Interviewer: The target is a DUF2490 domain-containing protein from Sphingobium nicotianae, possibly a single domain of it: MALLCVSTRAAAHDEDVELWLGQSLSHRIDGGTSISLDLSERLREARVGGDQYLGRITLTRRIAPGVEIALGASAATNGGIGEIRPEQAIILTRGVLAVRSRLEERMIDGVADTSYRLRERLALNLPLDARARWVLIASGEAFFALNRTRPSDVTGFNTLRTQLGVRHAFTPALSLTALYQRQQAVRPGRADSVAHIPLLSIGWTL

The starting minibinder has 72 residues: FSEEVQEVIETYLRYAADVLSGRATPEAEAELMERTRRAARHAAERGDLDEVLLSLAFLIFTPFLGRMADLS

The predicted pose of the binder on its target:
């Protein structure tokens, strides 16, 4: 979908530029279990919906080498419309590669039925130095709507998010991530929307 | 880190805790911003890239905390 839209430039994409600022706090509860809190401020023009705020809490457990499961919930507000999302994921990690499959149950203000969304992410975290103080980050994430609850919904694959950038660890407990993120979404009867998103995130590990 | 940057980190975390508990003030935000600007300047004079980058990040993220405080 996204590749076809890019290769057929005759249909003008609806493009915008955003800035996302993130903060992440994580804590290891025991040898295989951690808890994290993630906050995101997403600065967007009023034309495309205005600023968005999201908070997420996640409990993650390693169940085998390279295999984790995660349970969490997020809350978001966008233009005064609220949303709460319980979330479940499995994360598979081998070397510098990770795959995450996440299922979300989106409870959106003013929408009677729950919207179900599957997210499939492939990520590369490549250390650029021996101590991994600098890590190259590249990722792609596909979003799939599993049902339709609003007239604007497009079922099936409808969004591709790609990222490229670096993370710098100042200490084992404190890092900064800087990414370019591109998000392309299919809309019913309209040109795709494309957002170009510089993203900064500060990370704390306690 | 230098003592000055350590104090910025601690003050930032204290301000974040105050935001979460509803005790954040614009005066505390302004003080943190000023302390962070000084830390950035001094780090640049010493050529300490890590402290410059971290200080600049805090100059970006401190107003984010202030906007969160305004949501309550």
């Amino acid at each position: 979908m996204a590749l076809l839209c890019v290769s057929t430039r005759a249909a003008a994409h609806d493009e915008d530029v955003e800035l996302w600022l993130g903060q992440s706090l994580s804590h290891r509860i025991d040898g295989g279990t951690s808890i994290s809190l993630d906050l995101s401020e997403r600065l967007r023009e009023a034309r495309v919906g205005g600023d968005q705020y999201l908070g997420r809490i996640t409990l993650t457990r390693r169940i085998a080498p390279g295999v984790e499961i995660a349970l969490g919930a997020s809350a978001a507000t966008n233009g005064g419309i609220g949303e709460i999302r319980p979330e479940q994921a499995i994360i598979l990690t081998r070397g510098v590669l990770a795959v995450r499959s996440r299922l979300e149950e989106r409870m959106i203000d003013g929408v009677a039925d729950t919207s179900y969304r599957l997210r499939e992410r492939l990520a590369l975290n490549l250390p650029l130095d021996a101590r991994a103080r600098w890590v190259l980050i590249a990722s792609g994430e596909a979003f799939f709507a599993l049902n339709r609850t609003r007239p604007s919904d497009v079922t099936g694959f409808n969004t591709l998010r790609t990222q490229l950038g670096v993370r710098h660890a100042f200490t084992p407990a404190l890092s900064l991530t800087a990414l370019y993120q591109r998000q392309q979404a299919v809309r019913p009867g309209r040109a795709d929307s494309v957002a170009h998103i510089p993203l900064l995130s500060i990370g704390w590990t306690l | 880190f230098s003592e000055e940057v350590q104090e910025v980190i601690e003050t930032y975390l204290r301000y974040a805790a105050d935001v979460l508990s509803g005790r954040a003030t614009p005066e505390a935000e302004a003080e943190l911003m000023e302390r962070t600007r000084r830390a950035a300047r001094h780090a640049a004079e010493r050529g300490d890239l890590d402290e410059v980058l971290l200080s600049l990040a805090f100059l970006i993220f401190t107003p984010f905390l202030g906007r969160m405080a305004d949501l309550s």

Where do they meet?

Designer: On the target's strands. Binder helix 3 runs from target H168 and F170, across L200 and I202, to L21 and E41, while helix 1 covers target W204. Every structure and binding effect here is computed, not measured. Each variant is compared with the reference, the best design so far.

Interviewer: What do I9->V, Y12->F and F64->Y do together?

Designer: The variant scores far below the starting design. Binder I9 and Y12 originally lie against target W204, with Y12 hydrogen-bonding to Q23, and binder F64 rests on target L21, Q23 and E41. The variant cannot be placed reliably, so no single cause emerges.

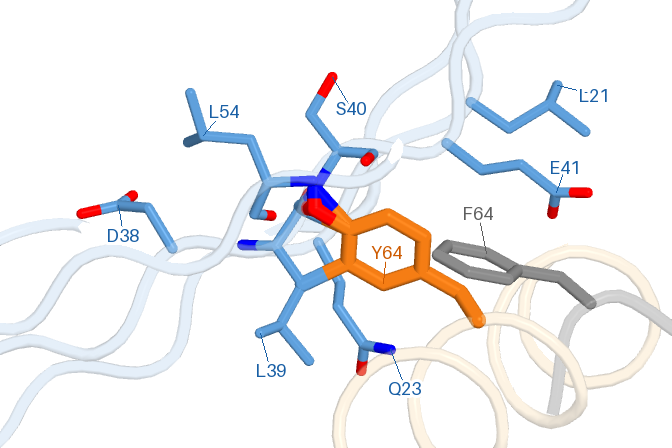
Binder F64->Y near target L21, Q23 and E41, with the old side chain gray, the new one orange and target residues blue. Dashes in these pictures mark polar contacts in a single prediction; the description keeps to bonds found in a majority of the models.

Interviewer: And F58->W alone?

Designer: It is predicted to be harmful. Either ring contacts target I202 and W204, but binder Y12 loses its packing against W204, perhaps displaced by the larger indole.

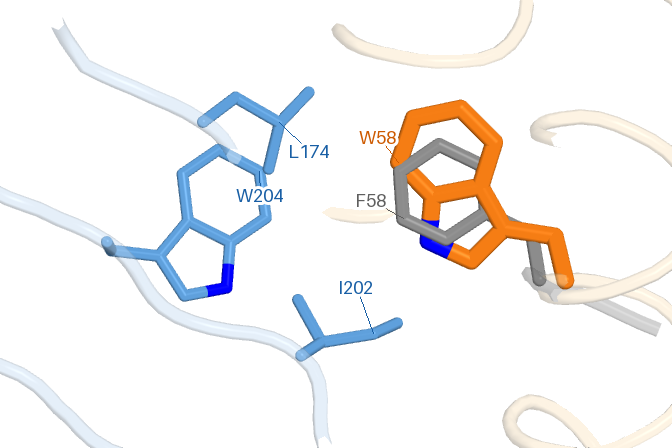
Binder F58->W beside target L174, I202 and W204.

Interviewer: What about F64->L?

Designer: That is expected to reduce affinity. Leucine keeps target L21 but loses Q23 and E41, and binder R67 stops packing against E41. The short, branched side chain may lack the reach.

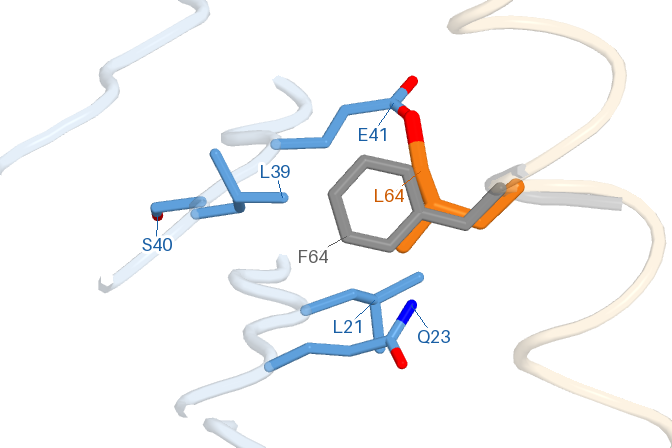
Binder F64->L with target L21, Q23 and E41.

Interviewer: How do F1->M and F61->Y fare?

Designer: They score above the reference, and both carry forward. In the binder's opening loop, methionine gives up target F170 and only grazes T171. Binder Y61 keeps the ring's contacts and adds hydrogen bonds to the backbone of target G22, L200 and S201, while binder I9 gains target L174. The new hydroxyl plausibly anchors the ring, though neither substitution is tested alone.

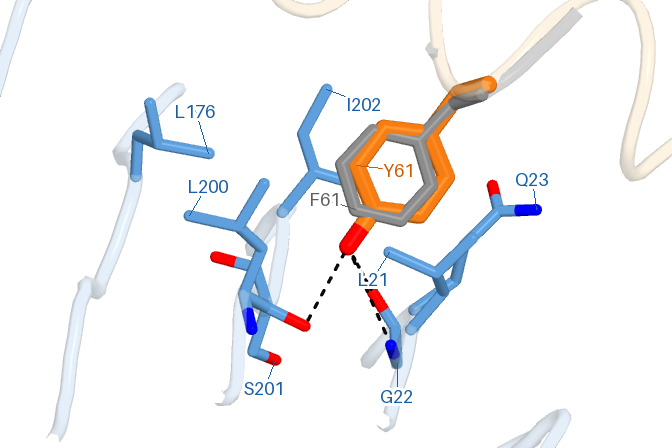
Binder F61->Y among target G22, L200, S201 and I202.

Interviewer: Then L53->F with Y61->A?

Designer: The pair is predicted to be very harmful, and no trustworthy binding arrangement appears. Alanine removes the ring and its hydrogen bonds, a likely cost, but phenylalanine also adds bulk where binder L53 meets target F170.

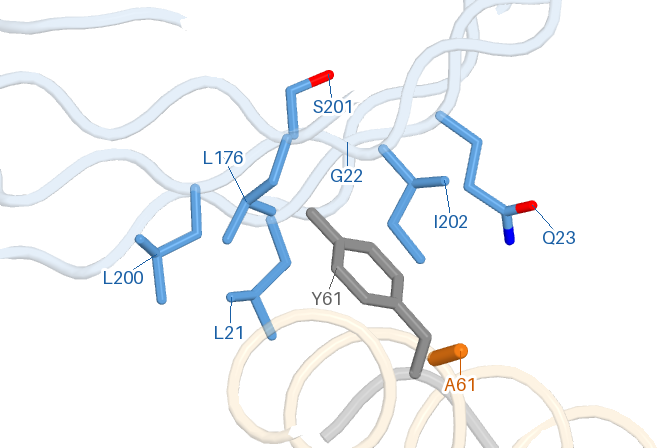
Binder Y61->A facing target G22, L200 and S201.

Interviewer: What happens with A57->N and F64->Q?

Designer: They are expected to reduce affinity sharply. In the reference, binder A57 touches target L176 and binder F64 covers target L21. Polar amides may suit those leucines poorly, although the variant's own contacts are uncertain.

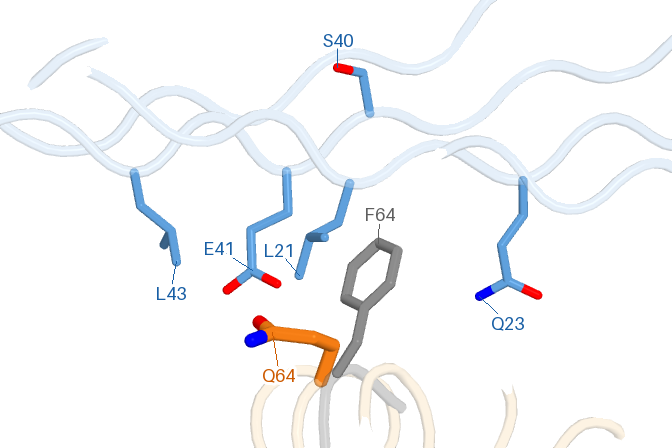
Binder F64->Q, overlaid on the earlier design's pose, near target L21, Q23 and E41.

Interviewer: And A57->Y, F64->N and M68->W?

Designer: This variant scores far below the reference. Binder Y57 adds target L200 to L176, binder N64 loses target Q23, and binder W68 spreads from target L39 onto S40, E41, Y53 and L54. The broader contact does not explain the drop; touching more of the target is no guarantee of a better fit.

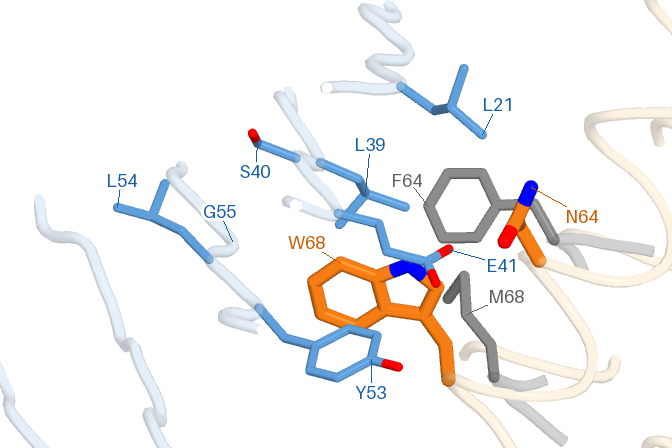
Binder M68->W and F64->N with target L21, L39, E41 and Y53.

Interviewer: How about Y61->L plus F64->L?

Designer: Together they are predicted to be strongly harmful, leaving the binder's placement unresolved. F64->L already scores lower alone, and leucine at 61 cannot supply tyrosine's hydrogen bonds, so the losses may compound.

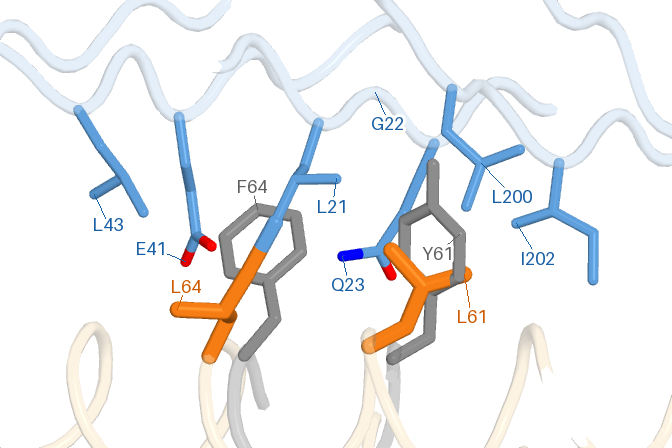
Binder Y61->L and F64->L near target L21, Q23, E41 and L200.

Interviewer: What of D50->T with Y61->F?

Designer: The variant scores far below the reference, with no dependable pose. Binder D50 normally forms a salt bridge with target R133 and a hydrogen bond with H168. Threonine removes the charge, and phenylalanine removes the hydroxyl at 61. Since the starting design accommodates F61, suspicion falls on D50->T or the combination.

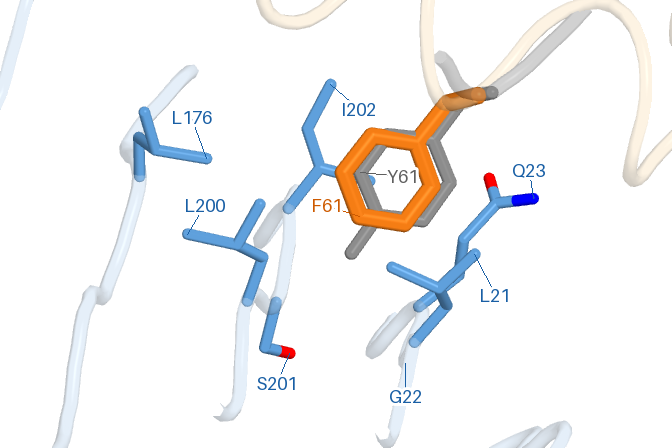
Binder Y61->F beside target G22, L200 and S201.

Interviewer: And L13->S, L53->Q and L71->E?

Designer: They are expected to reduce affinity greatly. These binder leucines sit against target W204, F170 and Y53, respectively. No clear complex forms in the prediction, plausibly because polar side chains cover those aromatic rings poorly.

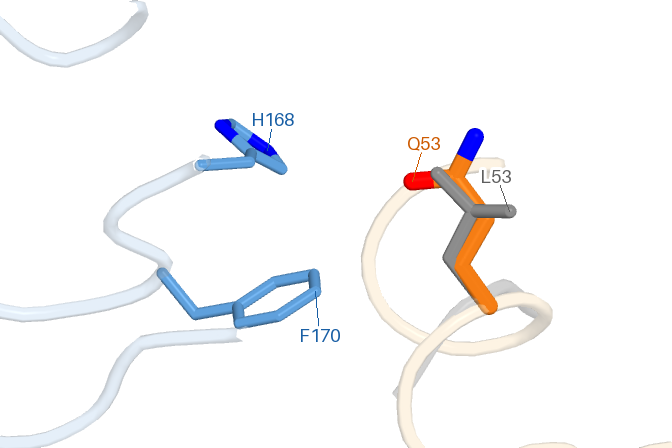
Binder L53->Q next to target H168 and F170.

Interviewer: What does I9->L do?

Designer: It scores below the reference. Isoleucine touches target L174 and W204, whereas leucine retains only W204. The two are the same size, so the position of the branch seems to matter.

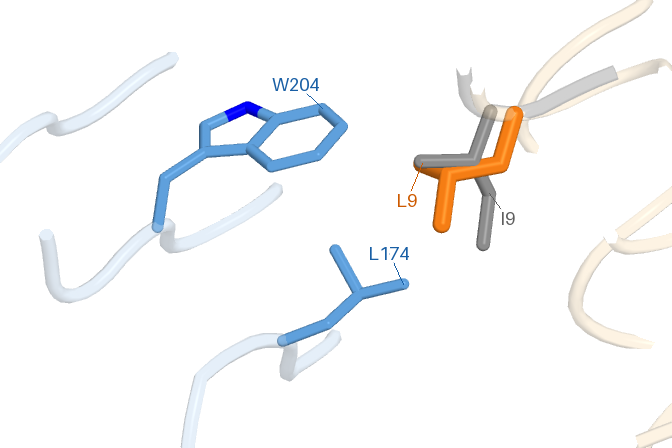
Binder I9->L with target L174 and W204.

Interviewer: And M68->I?

Designer: That substitution is predicted to be harmful. Methionine rests on target L39, while isoleucine merely brushes E41. Binder R67 gains a salt bridge to target D51, apparently too little compensation.

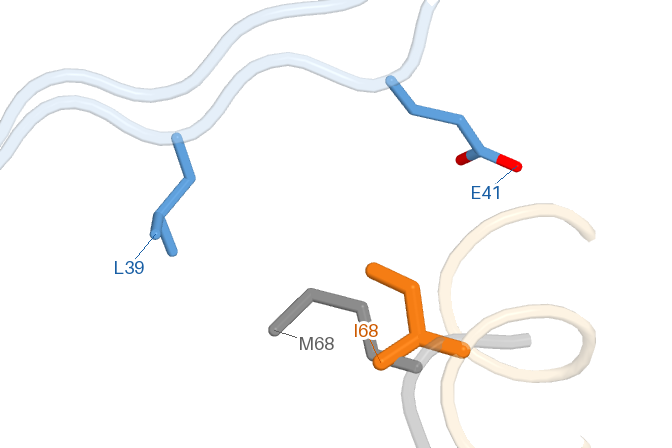
Binder M68->I near target L39 and E41.

Interviewer: How do I9->F, Y12->F and F64->R compare?

Designer: They score far below the reference, and the new contacts cannot be read with confidence. Added bulk beside target W204, removal of the hydroxyl that bonds to Q23, or a charge beside L21 could each contribute.

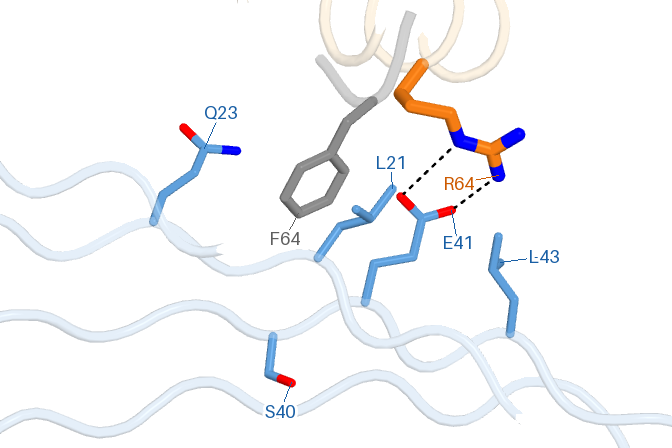
Binder F64->R beside target L21, Q23 and E41.

Interviewer: What about F64->M?

Designer: It is expected to enhance affinity greatly, and this variant becomes the reference. Methionine keeps target L21 and E41 but releases Q23, and binder M68 loses its packing on target L39. Those contacts alone do not explain the gain. A flexible, unbranched, nonpolar chain may settle better than the ring while reaching E41, which leucine misses.

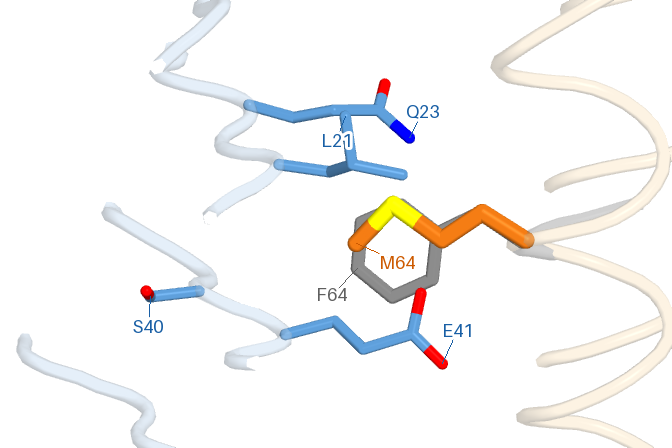
Binder F64->M with target L21, Q23 and E41.

Interviewer: Then L54->I with Y61->G?

Designer: The pair is predicted to be very harmful, with no credible placement. Binder L54 lies against target F170 and L174, and binder Y61 now also bonds to the backbone of target I202. Glycine removes that whole side chain and may loosen the helix, though the change at 54 could also matter.

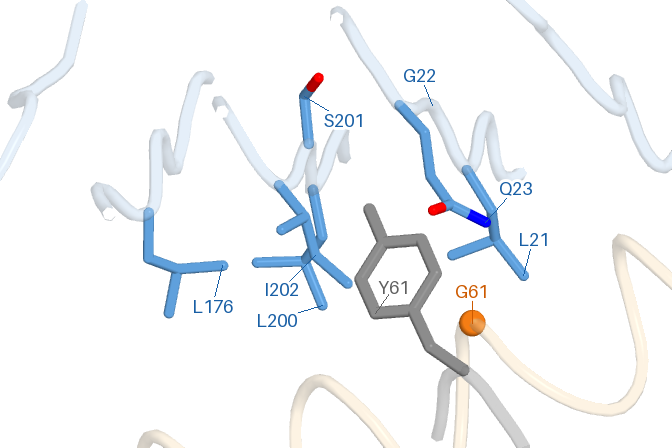
Binder Y61->G among target G22, L200, S201 and I202.

Interviewer: And L53->F with L54->K?

Designer: They are expected to reduce affinity steeply. Both binder leucines contact target F170, and the variant has no reliable pose. Burying lysine's charge there could be costly, but phenylalanine might also crowd the patch.

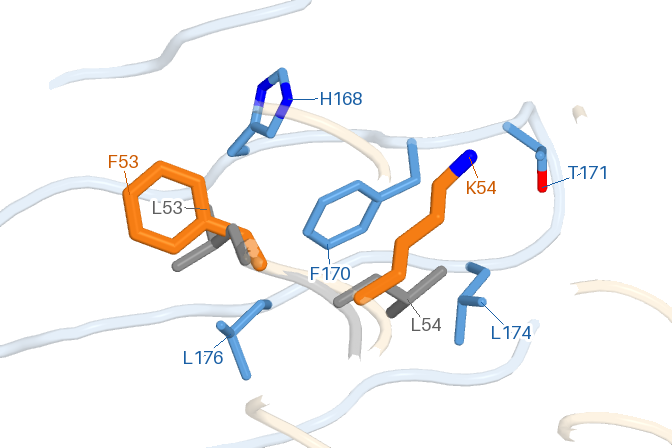
Binder L54->K and L53->F, overlaid on the earlier design's pose, near target F170 and L174.

Interviewer: What comes of I9->V, L53->M and R67->K?

Designer: The variant scores far below the reference. Binder V9 loses target L174, binder M53 adds target W134 to F170, and the salt bridge from binder position 67 moves from target E41 to D51. Binder I60 also loses target L200, and Y61 its hydrogen bond to target I202. These conservative substitutions may together shift the helix.

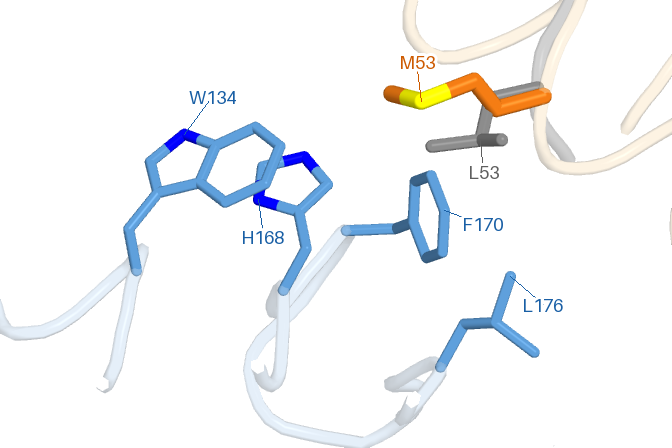
Binder L53->M beside target W134 and F170.

Interviewer: How about T36->S, P63->G and M68->I?

Designer: They are predicted to be helpful, and all carry forward. Binder positions 36 and 63 make no consistent target contact before or after. Where binder M68 only skims target L39, I68 packs against target Y53, and binder M64 picks up L39. Removing proline may let helix 3 settle differently. M68->I scores lower alone in an earlier reference, so context seems important, and no single substitution earns the credit.

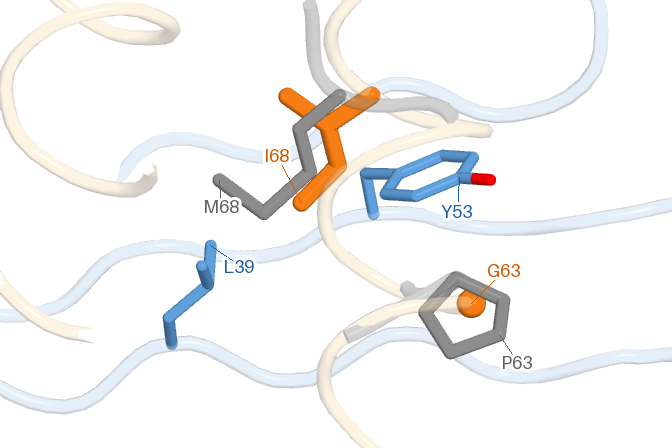
Binder M68->I and P63->G with target L39 and Y53.

Interviewer: Where does that leave the design?

Designer: That variant is the overall best, scoring far above the start with a confidently predicted interface. It carries F1->M, T36->S, F61->Y, P63->G, F64->M and M68->I: MSEEVQEVIETYLRYAADVLSGRATPEAEAELMERSRRAARHAAERGDLDEVLLSLAFLIYTGMLGRIADLS

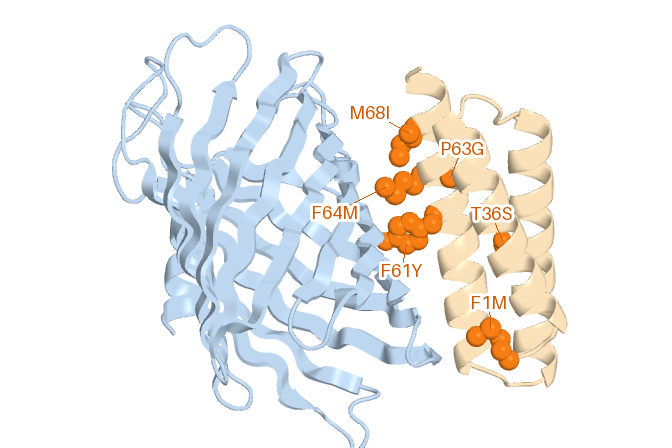
The whole final complex, with the target pale blue, the binder pale orange and side chains that differ from the start as orange spheres.

Interviewer: What does this target want from a binder?

Designer: The predictions favor a closely fitted nonpolar face with a few polar anchors. At its center, they prefer tyrosine at binder position 61, packing against the strands and hydrogen-bonding to their backbone. Methionine at 64, over target L21 and E41, is the clearest individual gain.

Around these, they favor keeping binder I9, Y12, L13 and F58 against target W204, binder L53 and L54 against target F170, and small A57 against target L176. Binder I68 and L71 cover target Y53, though isoleucine at 68 appears to depend on its surroundings. The retained polar links join binder Y12 to target Q23, D50 to H168, and R67 to E41.

They disfavor tryptophan at 58 and leucine at 9 or 64. Variants that remove the ring at 61, or put polar side chains on the nonpolar face, also score far lower, although that evidence comes only from combined substitutions.